Mutations in a minibinder against a Variovorax paradoxus DUF1795 protein

Our target was the DUF1795 domain-containing protein from Variovorax paradoxus.

Target sequence: MKLEHGVTINMPVDWIPSNSAGRQAMLGKMMSTSGDAERIARGESTTTTLLARHVGPQPFGTSVRIVSQPHNASEINITTVTEDDLRAYSKQAETLMSNTLRSLNMELLKLSPLRRVKLAGRPALFSEAVETTPRGNLYVRQYIVATSDHNFRVTFHMQDSERATWMPMVELMERSIKLAD

Starting binder sequence: MDDDDDDYSDASAFEFFAKRKTKDGEEERFAFAIVFFDDRVIVFYVDEDGKFKKYEYDDDGDYVEVV

The predicted pose of the binder on its target:
Amino acid sequence: MKLEHGVTINMPVDWIPSNSAGRQAMLGKMMSTSGDAERIARGESTTTTLLARHVGPQPFGTSVRIVSQPHNASEINITTVTEDDLRAYSKQAETLMSNTLRSLNMELLKLSPLRRVKLAGRPALFSEAVETTPRGNLYVRQYIVATSDHNFRVTFHMQDSERATWMPMVELMERSIKLAD
Amino acid sequence: MDDDDDDYSDASAFEFFAKRKTKDGEEERFAFAIVFFDDRVIVFYVDEDGKFKKYEYDDDGDYVEVV
Repeated sequence: MKLEHGVTINMPVDWIPSNSAGRQAMLGKMMSTSGDAERIARGESTTTTLLARHVGPQPFGTSVRIVSQPHNASEINITTVTEDDLRAYSKQAETLMSNTLRSLNMELLKLSPLRRVKLAGRPALFSEAVETTPRGNLYVRQYIVATSDHNFRVTFHMQDSERATWMPMVELMERSIKLAD
Repeated sequence: MDDDDDDYSDASAFEFFAKRKTKDGEEERFAFAIVFFDDRVIVFYVDEDGKFKKYEYDDDGDYVEVV
């Protein structure tokens, strides 16, 4: 499956792309209002390039999302970031994510520190998390990877109790990701 | 469990960084989160007074503060 900004991923037949991904791409354009709005305006280029869900019985929880943005000078540079900086960023992420999830009636149970891995043959950052929701716990895998023009966040969700069911498909999708410069 | 609030079922926050000026006029890096749902986007950050803020896109593409 070929996506915007030179991303390709092999999608299993039971994982169906959502039409709402196009709406979220259009909503990535922000209007400036105040100094806070300008600081958030970086999200105007932030788009959901892919959202796909498994079609099986839902309460929810099994999905892949790829979010893209043009390079942001304030973001982590994957190739130059120090281990001390990664630890500081991981602590900031944990605090923000915990507050964000609580505001959505969820909790952050675990968040691994960002660590260096490879994705699509490129340096990437990886973390994993467990989130509680009113409908059950989610296991989350997230990659941060870049091309010359864009940053990408690749996120997999699955019910935490169903890791053995989903991880084989998720690993196939992870290995299939290609990024073009 | 019913499908009320089901729009957050795959909500995963993605932290991003931007720059802002402090009250002392210095530049600081701050984090914000973008949370994607099926049909909406919500942005979270901590403002310069330490208050947690929540904004949602409306149909016109403007941010609307959500209390």

Every structure here was predicted, and every verdict on binding was computed from those structures rather than measured.

1. We begin with Y57T+D58T, which was predicted to be tolerated. On the binder's fourth strand, Tyr57 had hydrogen-bonded to the backbone of target Leu27 and rested against Gly28 and Met30. In a shifted pose, the smaller Thr57 met target Met26, and binder Phe17 gained a backbone hydrogen bond with target Glu75, perhaps compensating. Position 58 had no lasting contact either way. The starting design remained the parent sequence.

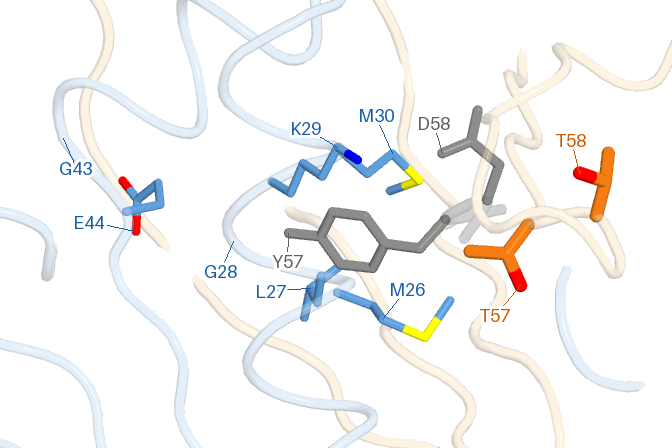
Y57T+D58T near target Met26, Leu27 and Met30, with old side chains gray, new ones orange and target residues blue. Throughout, dashed lines are the polar contacts of just the one model drawn; the text counts only contacts that most of the models share.

2. A33D+R40G came out behind in the prediction and was dropped. Binder Ala33 had sat against target Leu96, while Arg40 only grazed target Gln24. The mutant could not be placed reliably. A carboxylate beside a leucine was plausibly costly, although glycine might also have loosened the binder's third strand.

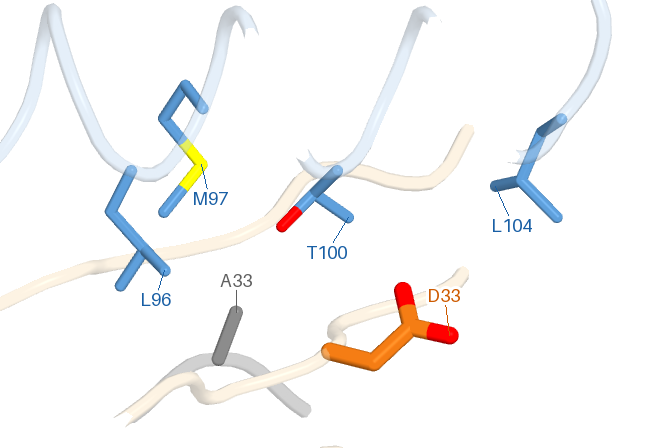
A33D laid onto the earlier pose, with target Leu96, Met97, Thr100 and Leu104.

3. A18G+Y45F was predicted to improve binding and became the parent sequence. Binder Ala18 had merely brushed target Ser74, whereas Gly18 made a backbone hydrogen bond to target Tyr89, possibly helped by glycine's flexibility. Without its hydroxyl, the ring at binder position 45 traded target Asp36 for the nonpolar Ala37. Either mutation could have supplied the gain.

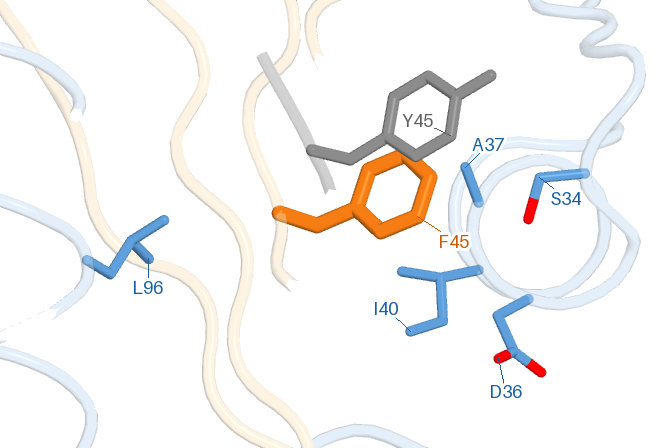
Y45F with target Asp36, Ala37 and Ile40.

4. R20E+A31F+F36Y+F44L was far inferior by the score and was discarded, with no dependable pose. In the parent sequence, Arg20 had formed a salt bridge with target Asp36, which glutamate might repel. Binder Phe36 had contacted target Thr46, Arg65 and Val67, Phe44 had met target Thr100, and Ala31 had skimmed target Gln92 and Leu96, where a ring might not fit. No single cause could be isolated.

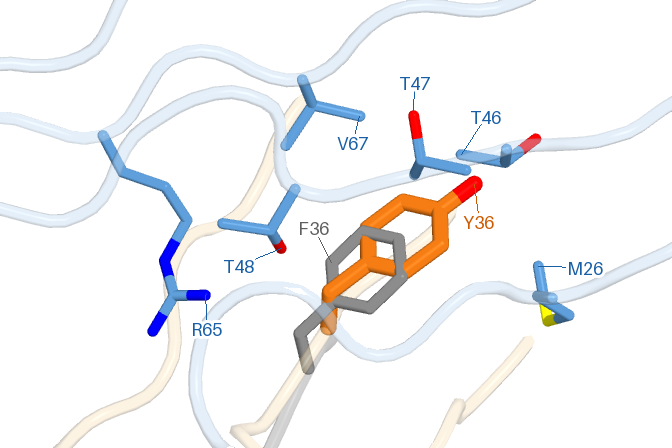
F36Y laid onto the earlier pose, with target Thr46, Arg65 and Val67.

5. F16W+G18D was predicted to impair binding and was not kept. Trp16 retained the old ring's contacts with target Gln69 and Arg153. Asp18 exchanged the backbone bond to target Tyr89 for a salt bridge with Arg39 and a hydrogen bond to Ser74. However, the binder moved, its Phe17 losing a backbone bond with target Ile76 and its Asp10 a salt bridge with target Arg53. Those losses may have outweighed the new polar contacts.

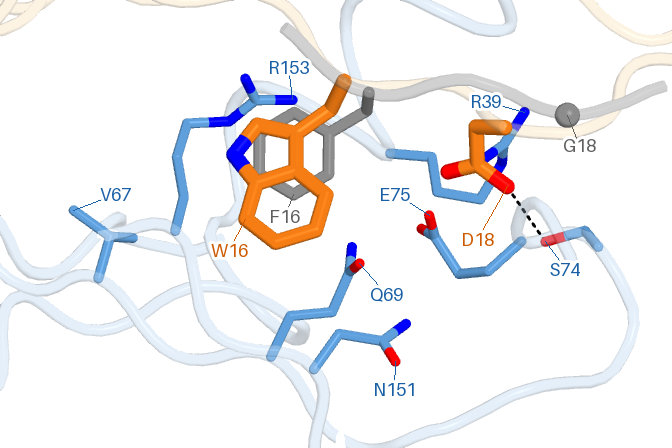
F16W+G18D with target Arg39, Gln69, Ser74 and Arg153.

6. D10S+A13G+F36A came out far behind in the prediction and was rejected. Binder Asp10 had paired with target Arg53, Ala13 had touched target Met97, and Phe36 had covered target Thr46, Arg65 and Val67. No trustworthy complex emerged, but every mutation trimmed a contacting side chain, so the losses may have accumulated.

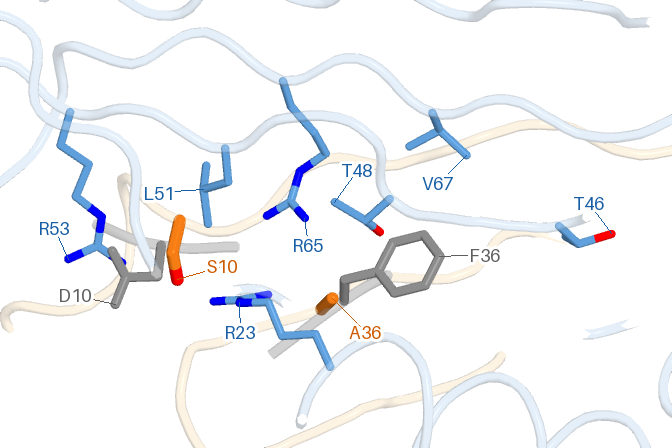
D10S+F36A with target Thr46, Arg53, Arg65 and Val67.

7. S12E+F37A was predicted to be severely damaging, and the parent sequence stood. Binder Ser12 had hydrogen-bonded to target Arg65, and Phe37 had leaned on target Leu104. Removing that ring might have weakened the interface or the binder's fold, but the mutant's placement was uncertain and the two effects could not be separated.

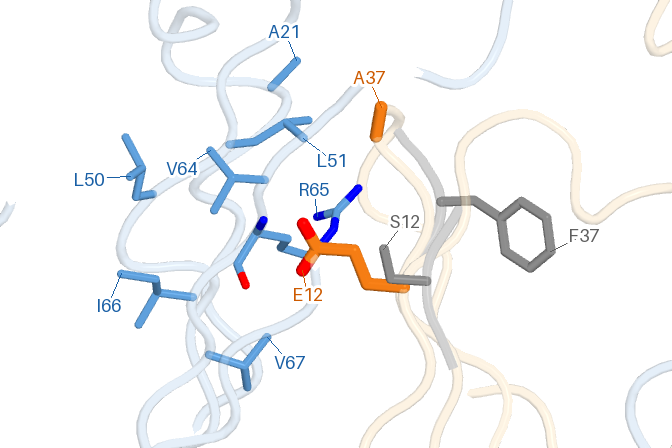
S12E+F37A laid onto the earlier pose, with target Leu51, Arg65 and Val67.

8. R29P+F32G was inferior by the score and was set aside. Binder Arg29 had lain along target Ala88 and Tyr89, forming a salt bridge with Asp85, while Phe32 had touched target Ile40. The prediction settled on no clear pose. Besides removing those side chains, proline and glycine may have destabilized the second strand, since neither favors a sheet.

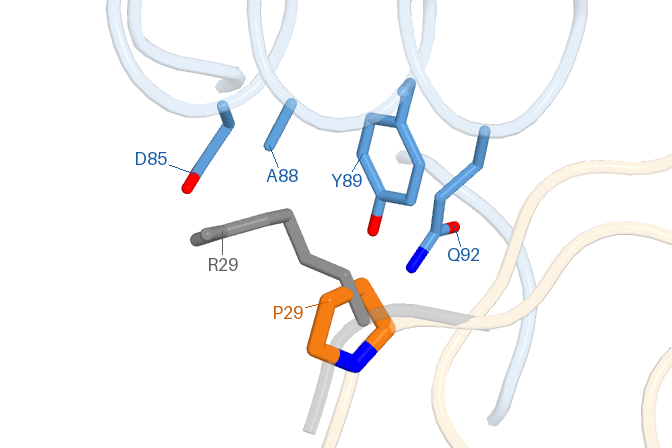
R29P with target Asp85, Ala88, Tyr89 and Gln92.

9. F14E+A31V+A33V came out ahead in the prediction, and all three mutations were carried forward. Binder Phe14 had lain among target Arg65, Val67, Arg153 and Thr155. Glu14 answered this largely polar, basic patch with a salt bridge to Arg65 and a hydrogen bond to Thr155. The valines reached more of the target helix than the alanines had: Val31 met Tyr89, Gln92, Ala93 and Leu96, and Val33 met Leu96, Met97 and Thr100. Both charge pairing and fuller packing may have contributed.

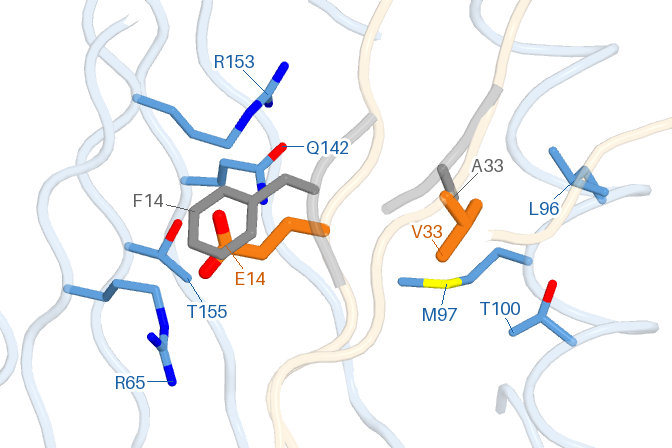
F14E+A33V with target Arg65, Leu96, Met97, Thr100 and Thr155.

10. S12E+E15I was predicted to be advantageous and became the parent sequence. Binder Ser12 had by then made only glancing contact, but Glu12 formed salt bridges with target Arg53 and Arg65 and a hydrogen bond to Ser63. Binder Glu15 had lain against target Met97; Ile15 also reached Ala93 and Leu111, an apparently better match for nonpolar surroundings. Its backbone bond switched from target Arg153 to Gln142. In hindsight, mutant 7 more likely suffered from F37A, although the background differed.

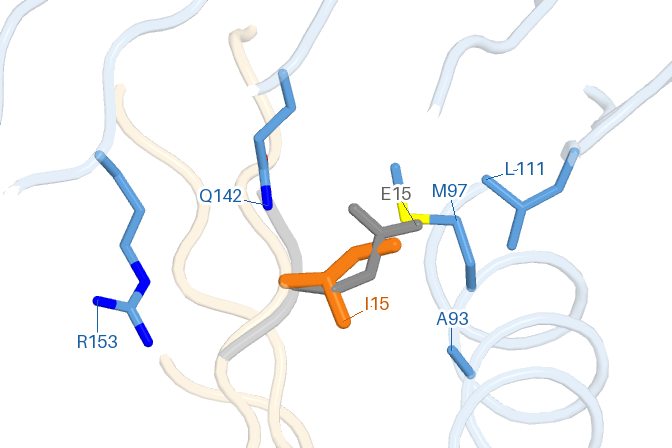
E15I with target Ala93, Met97, Leu111 and Gln142.

11. A13T+F32K+F36R+G61D was superior by the score, and the whole set was kept. Thr13 preserved alanine's contact with target Met97 and added hydrogen bonds to Glu131 and, through its backbone, His157. As the pose shifted, binder Glu14 gained a salt bridge with target Arg153 but lost its hydrogen bond to Thr155. Lys32 gave up the ring's packing against target Met30, and position 61 stayed off the interface. Arg36 lost target Val67 and sat near the like-charged Arg65 and Arg153, so the gain may have come despite it.

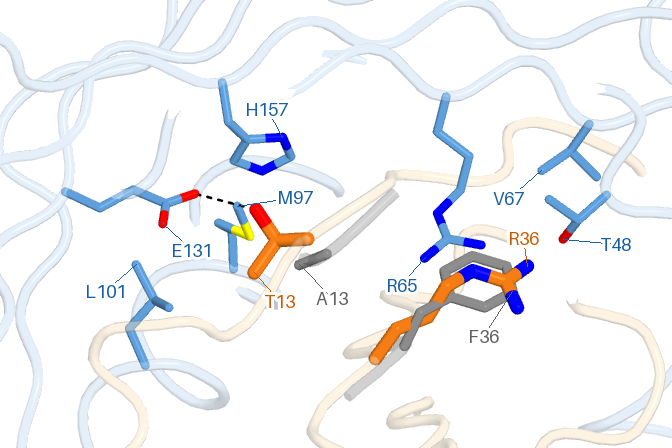
A13T+F36R with target Arg65, Met97, Glu131 and His157.

12. V41Y+Y57F came out level in the prediction, leaving the parent sequence unchanged. Binder position 41 had no stable partner before or after. Phe57 kept tyrosine's contact with target Arg42 and added Met30 and Ala41, perhaps offset by the loss of binder Asp10's salt bridge with target Arg135.

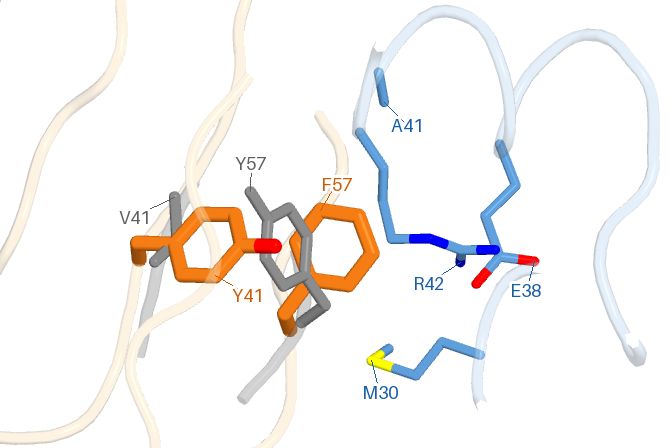
V41Y+Y57F with target Met30, Ala41 and Arg42.

13. Y8F+E65D was predicted to be tolerated but was not adopted. Either ring at binder position 8 rested on target Leu104, suggesting that the hydroxyl was dispensable. Neither acid at binder loop position 65 engaged the target consistently.

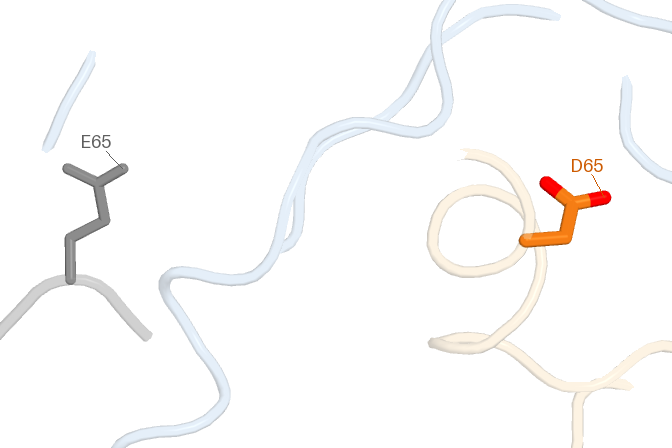
E65D, with the old binder laid onto the new pose and no target residue close enough to draw.

14. M1L+T22N+D62N made no appreciable difference to the score, so the parent sequence stayed. None of these binder positions held a persistent target contact before or after, which probably explains the result.

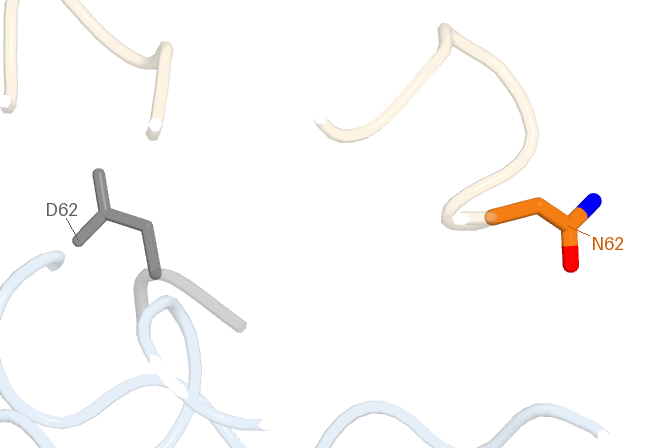
D62N, with the old binder laid onto the new pose and no target residue within drawing range.

15. V43I+V46N was predicted to leave binding about the same and was not retained. Binder Val43 had pressed against target Ala41, whereas Ile43 only brushed Arg42. Valine and asparagine at binder position 46 both just skimmed target Leu96, suggesting a peripheral site.

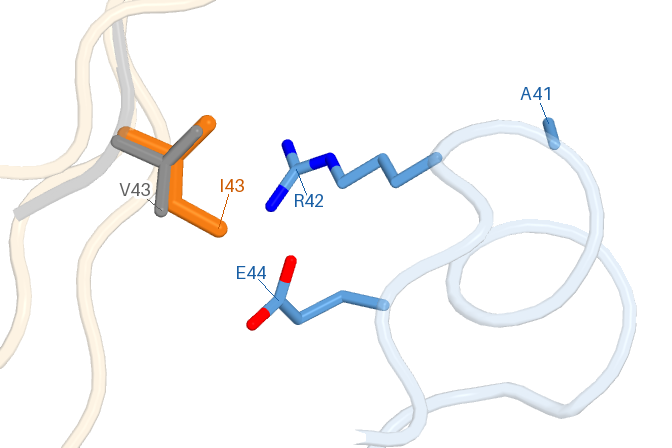
V43I with target Ala41, Arg42 and Glu44.

16. F16Y+K32E+V43Y roughly tied with the parent sequence in the prediction and did not replace it. Binder positions 16 and 32 had been only loosely engaged. In an altered pose, Tyr16 lay against target Arg42 and Glu32 formed a salt bridge with it. Meanwhile, binder position 43 lost target Ala41 and binder Asp10 lost its bridge to target Arg135, so gains and losses may have cancelled.

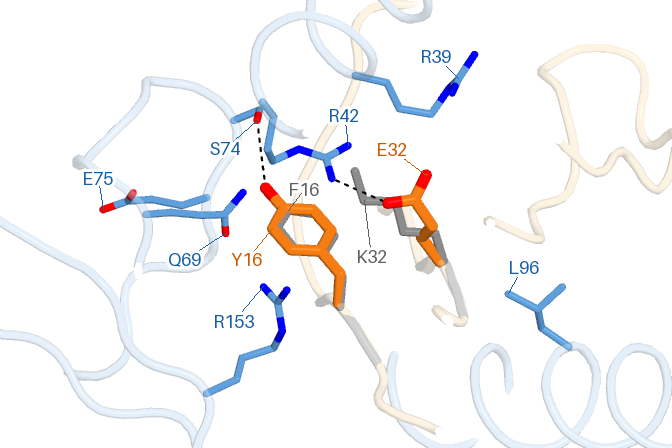
F16Y+K32E with target Arg39, Arg42, Gln69 and Arg153.

The best design overall was mutant 11, carrying S12E+A13T+F14E+E15I+A18G+A31V+F32K+A33V+F36R+Y45F+G61D. It came out far ahead of the start in the prediction, with a confidently modelled interface.

Final binder sequence: MDDDDDDYSDAETEIFFGKRKTKDGEEERFVKVIVRFDDRVIVFFVDEDGKFKKYEYDDDDDYVEVV

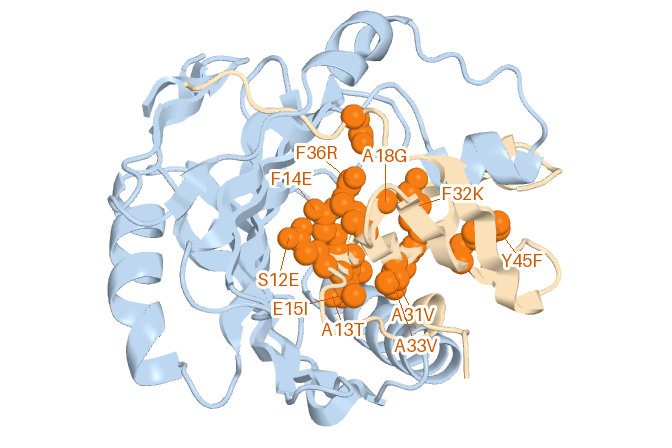
The final complex, with the target pale blue, the binder pale orange and side chains that differ from the start as orange spheres.

So what did this target want? The predictions favored an interface carried by the binder's first two strands, though mutations always came in groups and individual credit remains an inference. Glutamates at binder positions 12 and 14 suited the target's basic Arg53, Arg65 and Arg153, while threonine at 13 offered a hydrogen bond to target Glu131. Nonpolar Ile15, Phe17, Val31 and Val33 on the binder covered the target helix from Tyr89 to Thr100, supported by Gly18 bonding to target Tyr89 and Arg29 pairing with target Asp85.

The predictions disfavored combinations that put aspartate at binder position 18 or 33, placed proline and glycine in the second strand, or cut Phe36 or Phe37 down to alanine, as well as the set with a reversed charge at 20 and a bulky ring at 31. Mutations near the binder's ends or at positions 41, 43, 46 and 57 made little predicted difference.